The target is the peptide maturation system acyl carrier-related protein from Ruminiclostridium cellobioparum. Acyl carrier proteins are typically small and built mostly of helices.

Target sequence: MKNILSRQSVNEKLSNIFINRFGLDLETVANEDFDRHLLGNVFRLAPRDLVYIYMDIEREFGVSIPDEAVTSGALATINGTIDLICSQLYKIEQDAV

The binder is an antibody Fv, with heavy chain HC and light chain LC. Residues are numbered sequentially along each chain shown, not by an antibody scheme.

Starting binder: VH: QVQLQESGPGLVKPSQTLSLTCTVSGGSPSSGFDLQSWIRQPPGKGLEWIGVIANSEYIYYSPSLKSRVSISWDTSKNQFSLKLSSVTPADTAVYYCARLSILYFLGSFAYWGQGTMVTVSS VL: QSALTQPPSVSGTPGQSVTISCAGANNDVGGYDFVSWYQQLPGTAPKLMIYKVSTRPSGIPDRFSGSKSGNTASLTISGLQAEDEADYYCASYEPQSDTVFGTGTKLTVL

Backbone model:
């Protein structure tokens, strides 16, 4: 599958990013916490950590994160991030015709 | 366009608390990815980062000032403040508020106030 | 912990290229470089000129360029103009603090 990843495969690659950066395996995260703010009191990430996630996503998935996704707060939660990655991978496939 | 403006007394006596406010206008804070910061510059000297605030749970201070500094955010007025206690003449500086842009400018200070001079003198 | 080291001053004549160094901008432990450069004209607030080592914000002339080799970042100003006379500061994210500024460089245009 060239640039099409299932949501599960995206989750697994994103979990590897979180393991490598923060020692956080997303399989250990409760489902309701996937919508919690990454800078909030559950995850307690620092703003610099979001820069690492941003840069790792672009590199590991081969996507470009649009300014609209940043301003809408897509990267504030794990679910928002997964949705963003899935959307960008789909867009790349559509543009490849 | 985001605009920042410092306000507060220009003269503070030694041992008192320096108190400044930064008013943010011309836009709303982003979804928590732009951080409000204080930076100072003593006359004829370089820039010194003081601290940053994102929300009530993320406040980070320069280690050299940590024991004397407090930064707070008033979301209802779109204002954030600096308090620096037990000031000495060494705290005389131009004080800037600035916005640290985490994702647009990848951790750079893209927006600055004009600065306000604070003199600590008896 | 430690400020980034810049030369206290550099000078050049109009049309010349000058380079300002910023030493101690160590490789980030996260594998990315977050060096920025600021121009401060007399009596004004600093202005962002370069971020992420070499990227110019919109409206910054392309005669301002940035680079990094090892732990030293550089700002190069080509085609020097009288209006470039200012103080210049680098800044970096450091593992032990959120932001560290350089010591500053006064650029004089002769």
């Amino acid at each position: 599958m060239k640039n099409i990843l299932s949501r599960q495969s995206v989750n697994e690659k994103l979990s590897n990013i979180f393991i490598n950066r923060f020692g956080l395996d997303l399989e250990t995260v409760a489902n309701e916490d996937f919508d919690r703010h990454l800078l909030g009191n559950v995850f307690r990430l620092a703003p610099r950590d979001l820069v690492y996630i941003y840069m790792d996503i672009e590199r590991e998935f081969g996507v470009s994160i649009p300014d609209e996704a940043v301003t809408s707060g897509a990267l504030a939660t794990i679910n928002g991030t997964i949705d963003l990655i899935c959307s960008q991978l789909y867009k790349i496939e559509q543009d490849a015709v | 366009q985001v605009q920042l403006q410092e306000s507060g007394p220009g003269l503070v006596k030694p041992s008192q608390t320096l108190s400044l406010t930064c008013t943010v206008s011309g836009g709303s804070p982003s979804s928590g990815f732009d951080l409000q910061s204080w930076i100072r510059q003593p006359p004829g000297k370089g820039l010194e980062w003081i601290g940053v605030i994102a929300n009530s749970e993320y406040i980070y201070y320069s280690p050299s000032l940590k024991s004397r500094v407090s930064i707070s955010w008033d979301t209802s007025k779109n204002q954030f403040s600096l308090k620096l206690s037990s000031v000495t003449p060494a705290d005389t500086a131009v004080y800037y508020c600035a916005r640290l842009s985490i994702l647009y400018f990848l951790g750079s200070f893209a927006y600055w106030g004009q600065g306000t001079m604070v003199t600590v003198s008896s | 912990q430690s400020a980034l080291t810049q030369p206290p001053s550099v000078s050049g004549t109009p049309g010349q290229s000058v380079t300002i160094s910023c030493a101690g901008a160590n490789n980030d432990v996260g594998g990315y470089d977050f060096v920025s450069w600021y121009q401060q004209l007399p009596g004004t607030a600093p202005k962002l000129m370069i971020y992420k080592v070499s990227t110019r914000p919109s409206g910054i002339p392309d005669r301002f360029s940035g680079s990094k080799s090892g732990n030293t970042a550089s700002l190069t100003i080509s085609g020097l103009q009288a209006e470039d006379e200012a103080d210049y500061y680098c800044a970096s994210y450091e593992p032990q603090s959120d932001t560290v500024f350089g010591t500053g460089t006064k650029l004089t245009v002769l």

The site on the target centers on a helix running from P47 to M55. Its greasy side offers P47, L50, V51 and Y54, joined by V70, L75 and A76 from nearby helices. Charged residues frame this patch: R48 and D49 on the helix, D67 to one side, and R36 in a loop that leads on to L39 and N41. In the starting model, HC covers the greasy patch, mainly through L103, while LC works around R48, where its D28 forms a salt bridge.

Structures and binding verdicts alike are computed, not measured: each verdict reflects how a structure prediction model rated the interface. Each mutant is compared with the current lead, which at first is the starting binder.

## LC P95Y

Q: P95 sits in CDR-L3 and makes only marginal contact with target R48. What happens when a large aromatic side chain takes its place?

A: The mutant is predicted to be tolerated, with no real change, so the current lead stays as it is. Y95 touches R48 as lightly as P95 did. The added ring finds no new partner in this model, which probably explains the flat result.

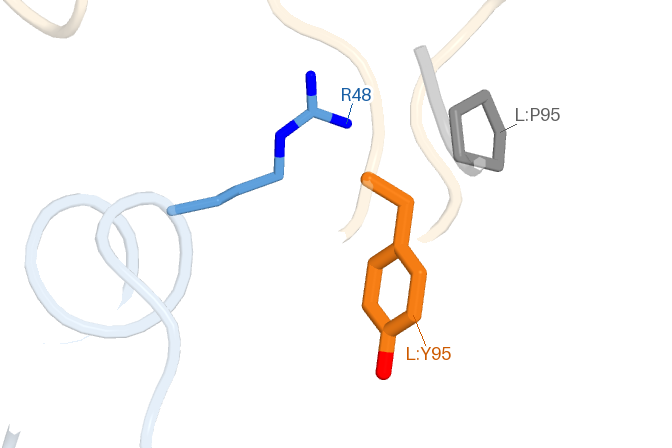
LC P95Y near target R48, with the old side chain in gray, the new one in orange and the target in blue; the old binder is laid onto the new pose. Only one of the repeated predictions is pictured each time, with dashes for its possible hydrogen bonds; the text counts only contacts that most of the models share.

## LC Y93Q

Q: Y93, also in CDR-L3, lays its ring against target R48, and its backbone H-bonds to the same residue. Does the interface need the ring, or will the polar, non-aromatic Q do?

A: The calculation sees the two as about equal, and Y93 stays in the current lead. Q93 gives up the ring contact but keeps the backbone H-bond to R48, and HC F33 now also reaches target G73. The surviving H-bond may be why so little changes, since it does not depend on the side chain.

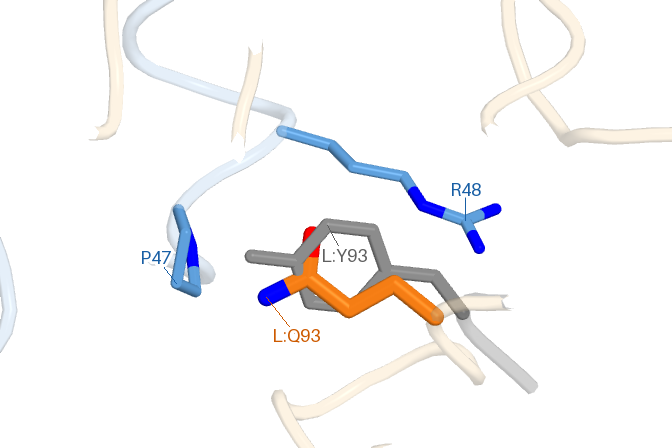
LC Y93Q near target P47 and R48, with the old binder laid onto the new pose.

## HC L103F / LC G30D / LC K52Y

Q: HC L103, in CDR-H3, lies against target L50, V51, Y54 and V70. LC G30, in CDR-L1, makes a backbone H-bond to R21, and LC K52, in CDR-L2, only grazes M55. What do a bulkier greasy residue, an acid and an aromatic do together?

A: This mutant is expected to bind about as well as the current lead, which is kept. F103 trades V51 for L75, D30 forms a salt bridge with R21 but sits near the like-charged D56, and Y52 settles against M55. HC L106 loses its contact with Y54. Gains and costs may cancel, but the three effects cannot be separated.

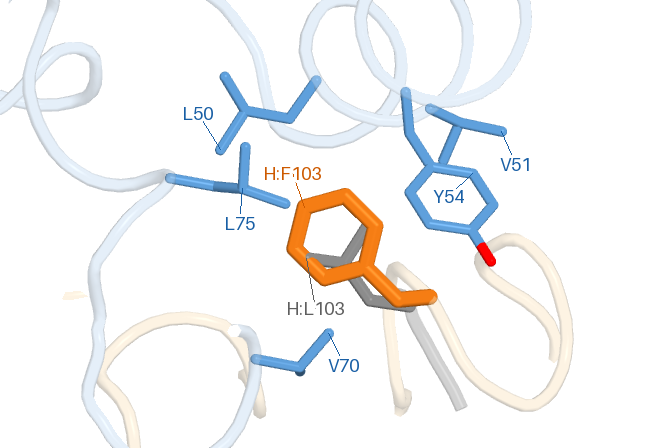
HC L103F near target L50, V51, Y54, V70 and L75.

## HC Y104F

Q: HC Y104, in CDR-H3, rests against target D67 and T71. F is the same ring without the hydroxyl. Is that hydroxyl needed?

A: Apparently not: the replacement is predicted to be tolerated, at no clear gain or loss, and Y104 remains in the current lead. F104 still lies against D67 and swaps T71 for V70. The ring seems able to do its work without the polar group.

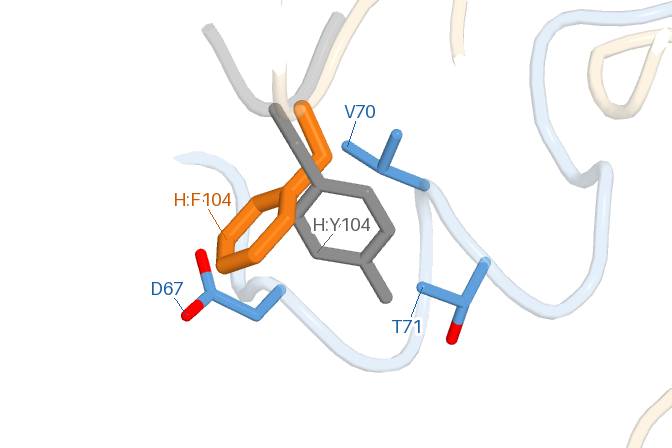
HC Y104F near target D67, V70 and T71.

## HC Y104L / LC E94G

Q: The same HC Y104, against D67 and T71, now becomes a smaller, non-aromatic L. Alongside it, LC E94 in CDR-L3, whose backbone H-bonds to target R48, becomes G. How does the pair fare?

A: The pair is favored by the calculation, and both replacements enter the current lead. Yet L104 keeps only D67, and G94 loses the H-bond and hardly meets R48; the one gain is HC F33 reaching L75. These contacts do not explain the improvement, and the pair does not show which replacement matters.

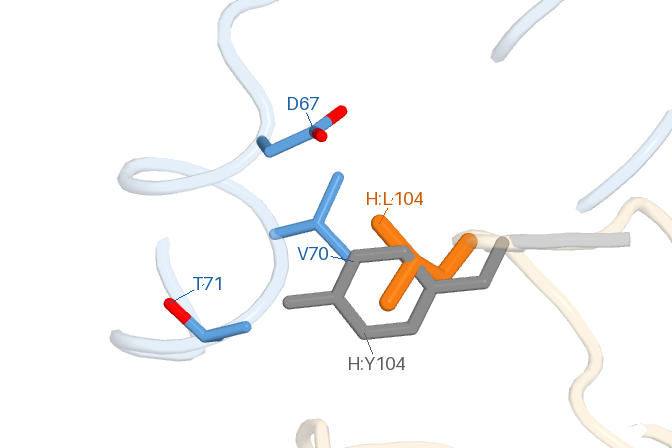
HC Y104L near target D67, V70 and T71.

## HC L106F / LC Y93F / LC P95Y

Q: In the current lead, HC L106 (CDR-H3) touches target Y54, LC Y93 lies against R48, and LC P95 makes a backbone H-bond to R48. What if all three positions carry aromatic rings, with F at 106 and 93 and Y at 95?

A: This mutant is expected to be a stronger binder, and all three replacements are carried forward. F106 meets V51 and M55. F93 covers P47 and R48 and has a backbone H-bond to R48. Y95 spreads over A46, R48 and D49 and H-bonds to D49. In exchange, LC Y32 loses its H-bonds to the backbones of M55 and D56. The larger aromatic surface may outweigh that loss, though credit cannot be divided; P95Y alone made no difference in the starting binder.

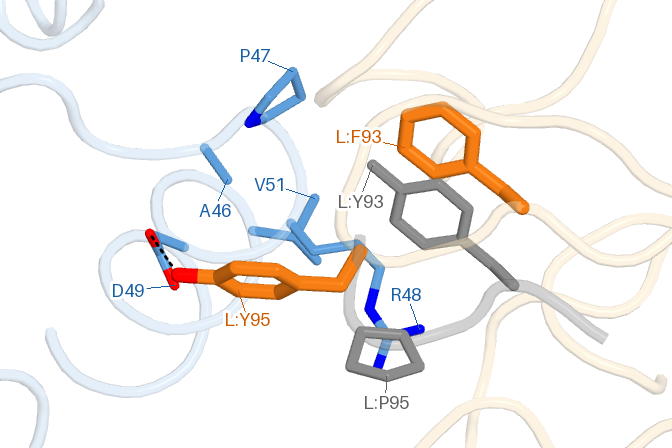
LC P95Y and Y93F near target A46, P47, R48, D49 and V51.

## LC S97G

Q: LC S97, at the end of CDR-L3, has only a slight contact with target P47. Does removing its small side chain matter?

A: The replacement is predicted to be advantageous, and G97 joins the current lead. Its own contact with P47 stays slight. The changes appear elsewhere: HC E57 forms a salt bridge with R36, HC Y58 reaches L39 and HC F106 regains Y54, while HC S31 lets go of T71. The new salt bridge pairs opposite charges and may help, but nothing at position 97 itself explains the gain.

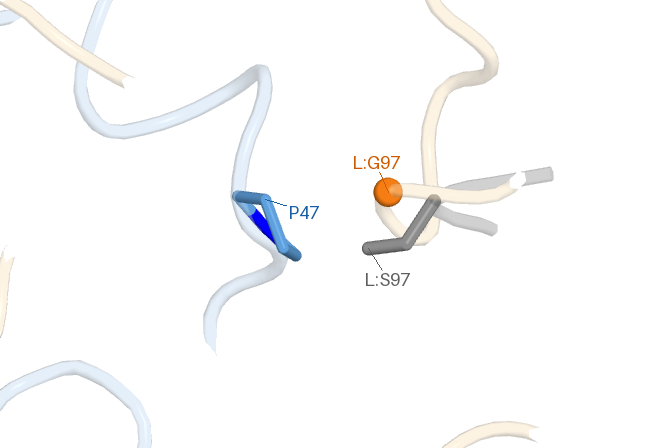
LC S97G near target P47.

## HC S31L / HC L103A / LC G31W

Q: HC S31 (CDR-H1) lightly touches target V70, T71 and G73, HC L103 lies against L50, V51, Y54 and V70, and LC G31 (CDR-L1) is at the fringe near R48. Two positions gain bulk and one loses it. What is the net effect?

A: The combination is expected to be a weaker binder, so the current lead is unchanged. L31 rests against S72, W31 stays at the fringe, and A103 keeps Y54 and V70 but loses L50 and V51. HC I102 and LC F93 both pick up V51. A is much smaller than L and fills less of the greasy patch, a likely part of the loss, though the trio cannot prove it.

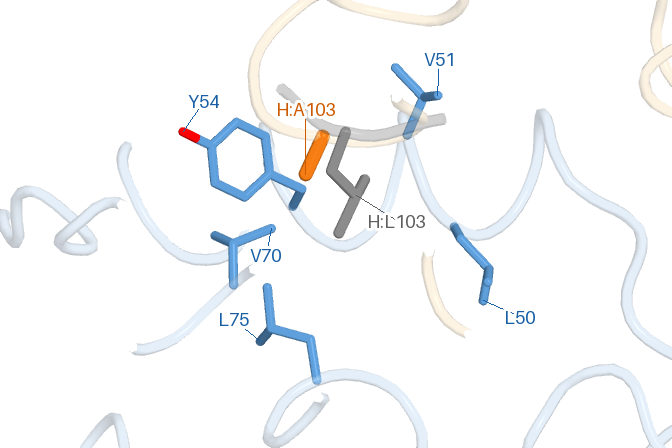
HC L103A near target L50, V51, Y54, V70 and L75.

## LC T55S

Q: LC T55, in CDR-L2, has no steady contact with the target. Does trimming it to S register at all?

A: The calculation finds no meaningful difference, and T55 stays. S55 has no steady contact either, which fits a position away from the interface.

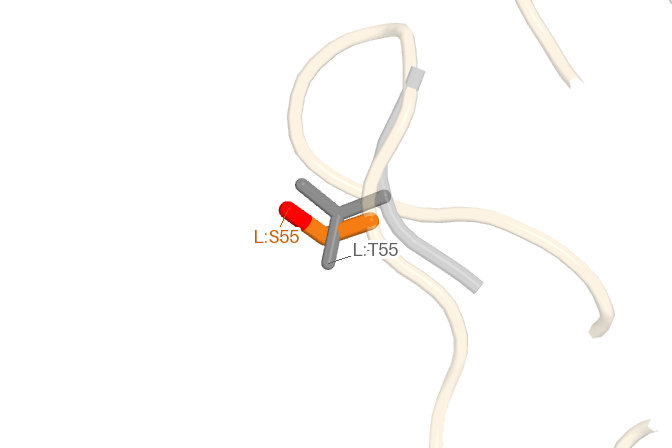
LC T55S, with no target residue close enough to be drawn.

## HC F33T

Q: HC F33, in CDR-H1, spreads its ring over target L50, L75 and A76. T is smaller and partly polar. Can this position give up its ring?

A: The replacement is favored by the calculation, and T33 enters the current lead. T33 keeps only A76, while HC S31 now rests against T71 and the HC N55 side chain H-bonds to the backbone of L39. Perhaps a smaller residue lets its neighbors settle better; the direct contacts alone would not suggest a gain.

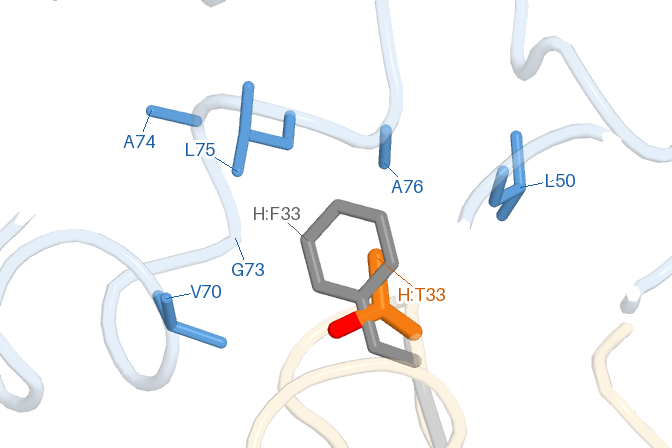
HC F33T near target L50, V70, G73, A74, L75 and A76.

## HC S31Q / HC N55L / HC I102D

Q: HC S31 rests against target T71, HC N55 (CDR-H2) H-bonds to the backbone of L39, and HC I102 (CDR-H3) lies against P47 and L50. They become a longer polar residue, a greasy one and an acid. What follows?

A: This mutant is predicted to be damaging, and none of it is kept. Q31 and D102 make only faint contacts, and L55 makes no steady one. HC E57 also loses its salt bridge with R36 and its hold on G40 and N41. A negative charge suits greasy P47 and L50 poorly, a plausible contributor, but the three replacements are not tested apart.

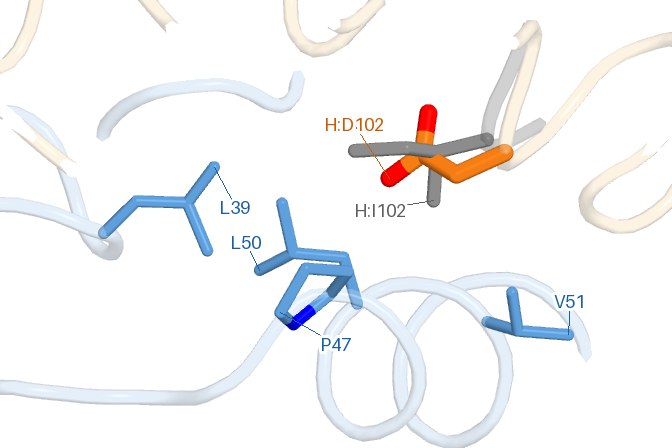
HC I102D near target L39, P47, L50 and V51.

## LC G31D

Q: LC G31 hovers near target R48 with little contact. Does an acid here find that positive charge?

A: The mutant ranks level with the current lead, which keeps G31. D31 makes no steady contact with the target, and HC F106 loses Y54. Opposite charges can attract, but here the model shows no pairing, in line with the flat result.

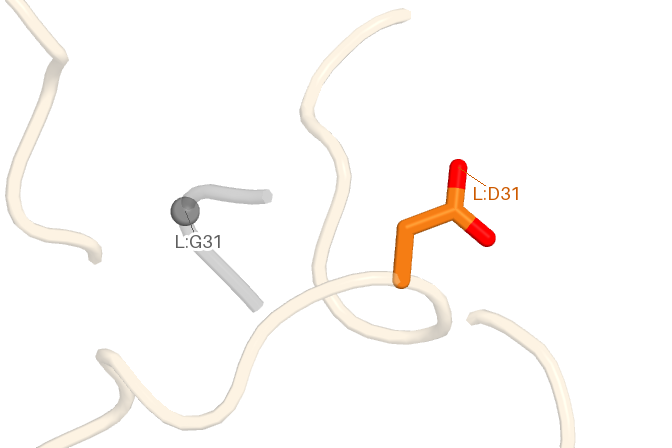
LC G31D, with the old binder laid onto the new pose and no target residue close enough to be drawn.

## HC Y58F

Q: HC Y58, in CDR-H2, lies against target L39 and P47. Does losing its hydroxyl change anything?

A: The replacement is predicted to be tolerated, neither better nor worse, and Y58 stays. F58 covers the same two residues, though HC N55 loses its H-bond to the backbone of L39. The ring, which both versions share, probably does most of the work.

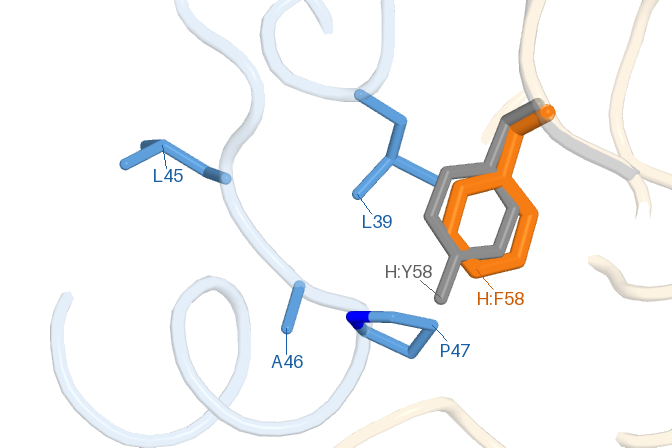
HC Y58F near target L39, L45, A46 and P47.

## LC F34Y / LC F93Y / LC Y95P

Q: LC F34 (CDR-L1) touches target R48, V51, Y52 and M55. F93 covers P47 and R48 with a backbone H-bond to R48, and Y95 meets A46, R48 and D49, H-bonding to D49 and, through its backbone, to R48. What if two rings gain a hydroxyl and the third disappears?

A: The mutant is disfavored by the calculation, and the current lead stands. Y34 keeps only R48, Y93 hardly touches P47 or R48, and P95 keeps R48 but loses A46 and D49. The LC D28 salt bridge with R48 goes too. P cannot replace the aromatic surface of Y, which may be part of the cost, but the blame is shared among three replacements.

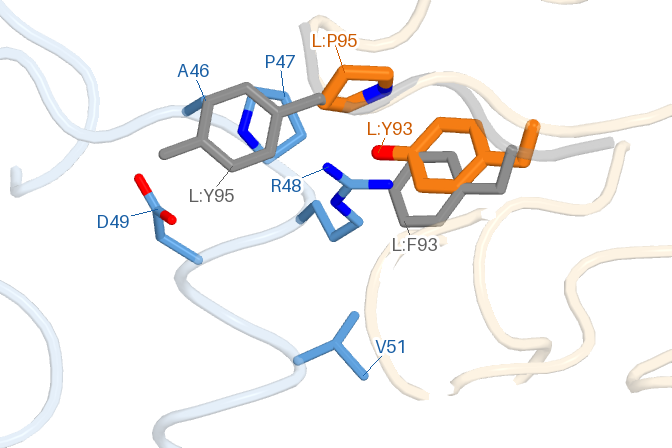
LC Y95P and F93Y near target A46, P47, R48, D49 and V51.

## LC F93L

Q: F93 alone now becomes L, which is greasy but has no ring. Is greasiness enough against target P47 and R48?

A: It seems not: this is expected to be a weaker binder, and F93 is kept. L93 holds the backbone H-bond to R48 but loses the side-chain contact with P47 and R48. The missing aromatic surface is the likely reason.

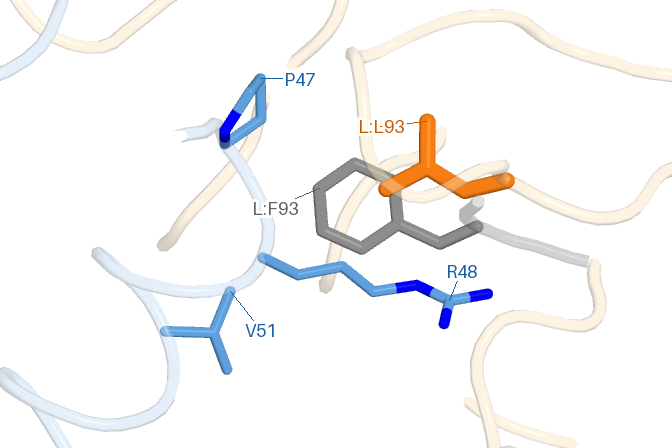
LC F93L near target P47, R48 and V51.

## LC F93I

Q: I is also greasy and ringless, but branched differently from L. Does that shape replace F93 over target P47 and R48 any better?

A: The replacement is predicted to be damaging, so F93 remains. I93 also keeps the backbone H-bond to R48 while losing the side-chain contact with P47 and R48, and LC F34 lets go of Y52. Again, the lost ring is the probable cause.

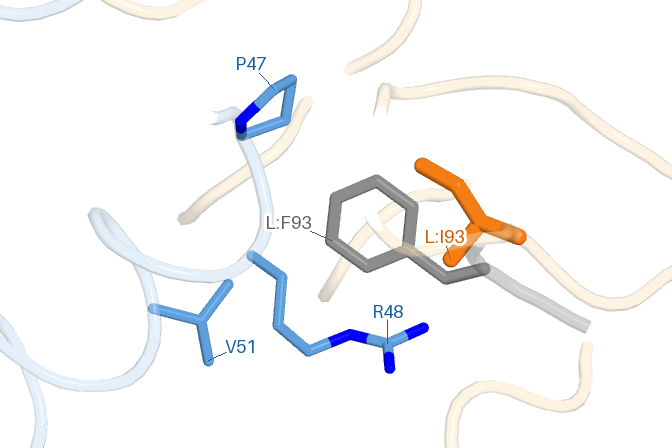
LC F93I near target P47, R48 and V51.

## The final lead

The last current lead is the best design overall, and its predicted gain over the starting binder is large. It carries HC F33T, Y104L and L106F with LC Y93F, E94G, P95Y and S97G.

Final binder: VH: QVQLQESGPGLVKPSQTLSLTCTVSGGSPSSGTDLQSWIRQPPGKGLEWIGVIANSEYIYYSPSLKSRVSISWDTSKNQFSLKLSSVTPADTAVYYCARLSILLFFGSFAYWGQGTMVTVSS VL: QSALTQPPSVSGTPGQSVTISCAGANNDVGGYDFVSWYQQLPGTAPKLMIYKVSTRPSGIPDRFSGSKSGNTASLTISGLQAEDEADYYCASFGYQGDTVFGTGTKLTVL

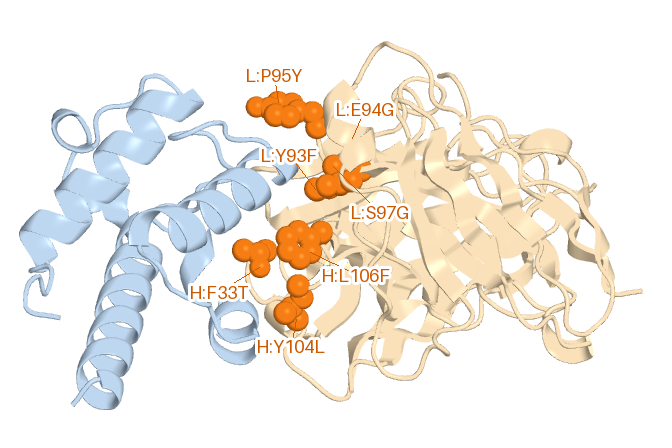
The whole final complex, with the target in pale blue, the binder in pale orange and the side chains that differ from the start as orange spheres.

## What this target wants from a binder

The predictions favor a greasy HC CDR-H3 over the P47 to M55 helix. L103 is its center: F is tolerated there in a combination, while A appears in a losing one. I102 should probably stay greasy, since D appears only in a losing trio. At 104, Y and F rate alike and L arrives with a gain shared with LC E94G. F at 106 also belongs to a shared gain.

Around R48, the predictions favor an aromatic residue at LC 93. In the later lead, F clearly outranks L and I, although Q in place of Y was tolerated in the starting binder. Y at LC 95 adds contact with A46 and D49, but its benefit appears only in company. LC D28 supplies a charge partner for R48, though it is never tested directly.

At the edges, small T is favored over F at HC 33, and G over S at LC 97, both tested alone. HC 58 needs a ring more than a hydroxyl. HC E57 offers a negative charge to R36 and is worth preserving, though it too is untested.

The things to avoid are an acid facing P47 and L50, a shrunken side chain at HC 103 and a ringless one at LC 93 in the final setting. The first two cautions rest on combined replacements and stay tentative. Changes at LC 55 and LC 31, where contact is slight or absent, offer little by themselves.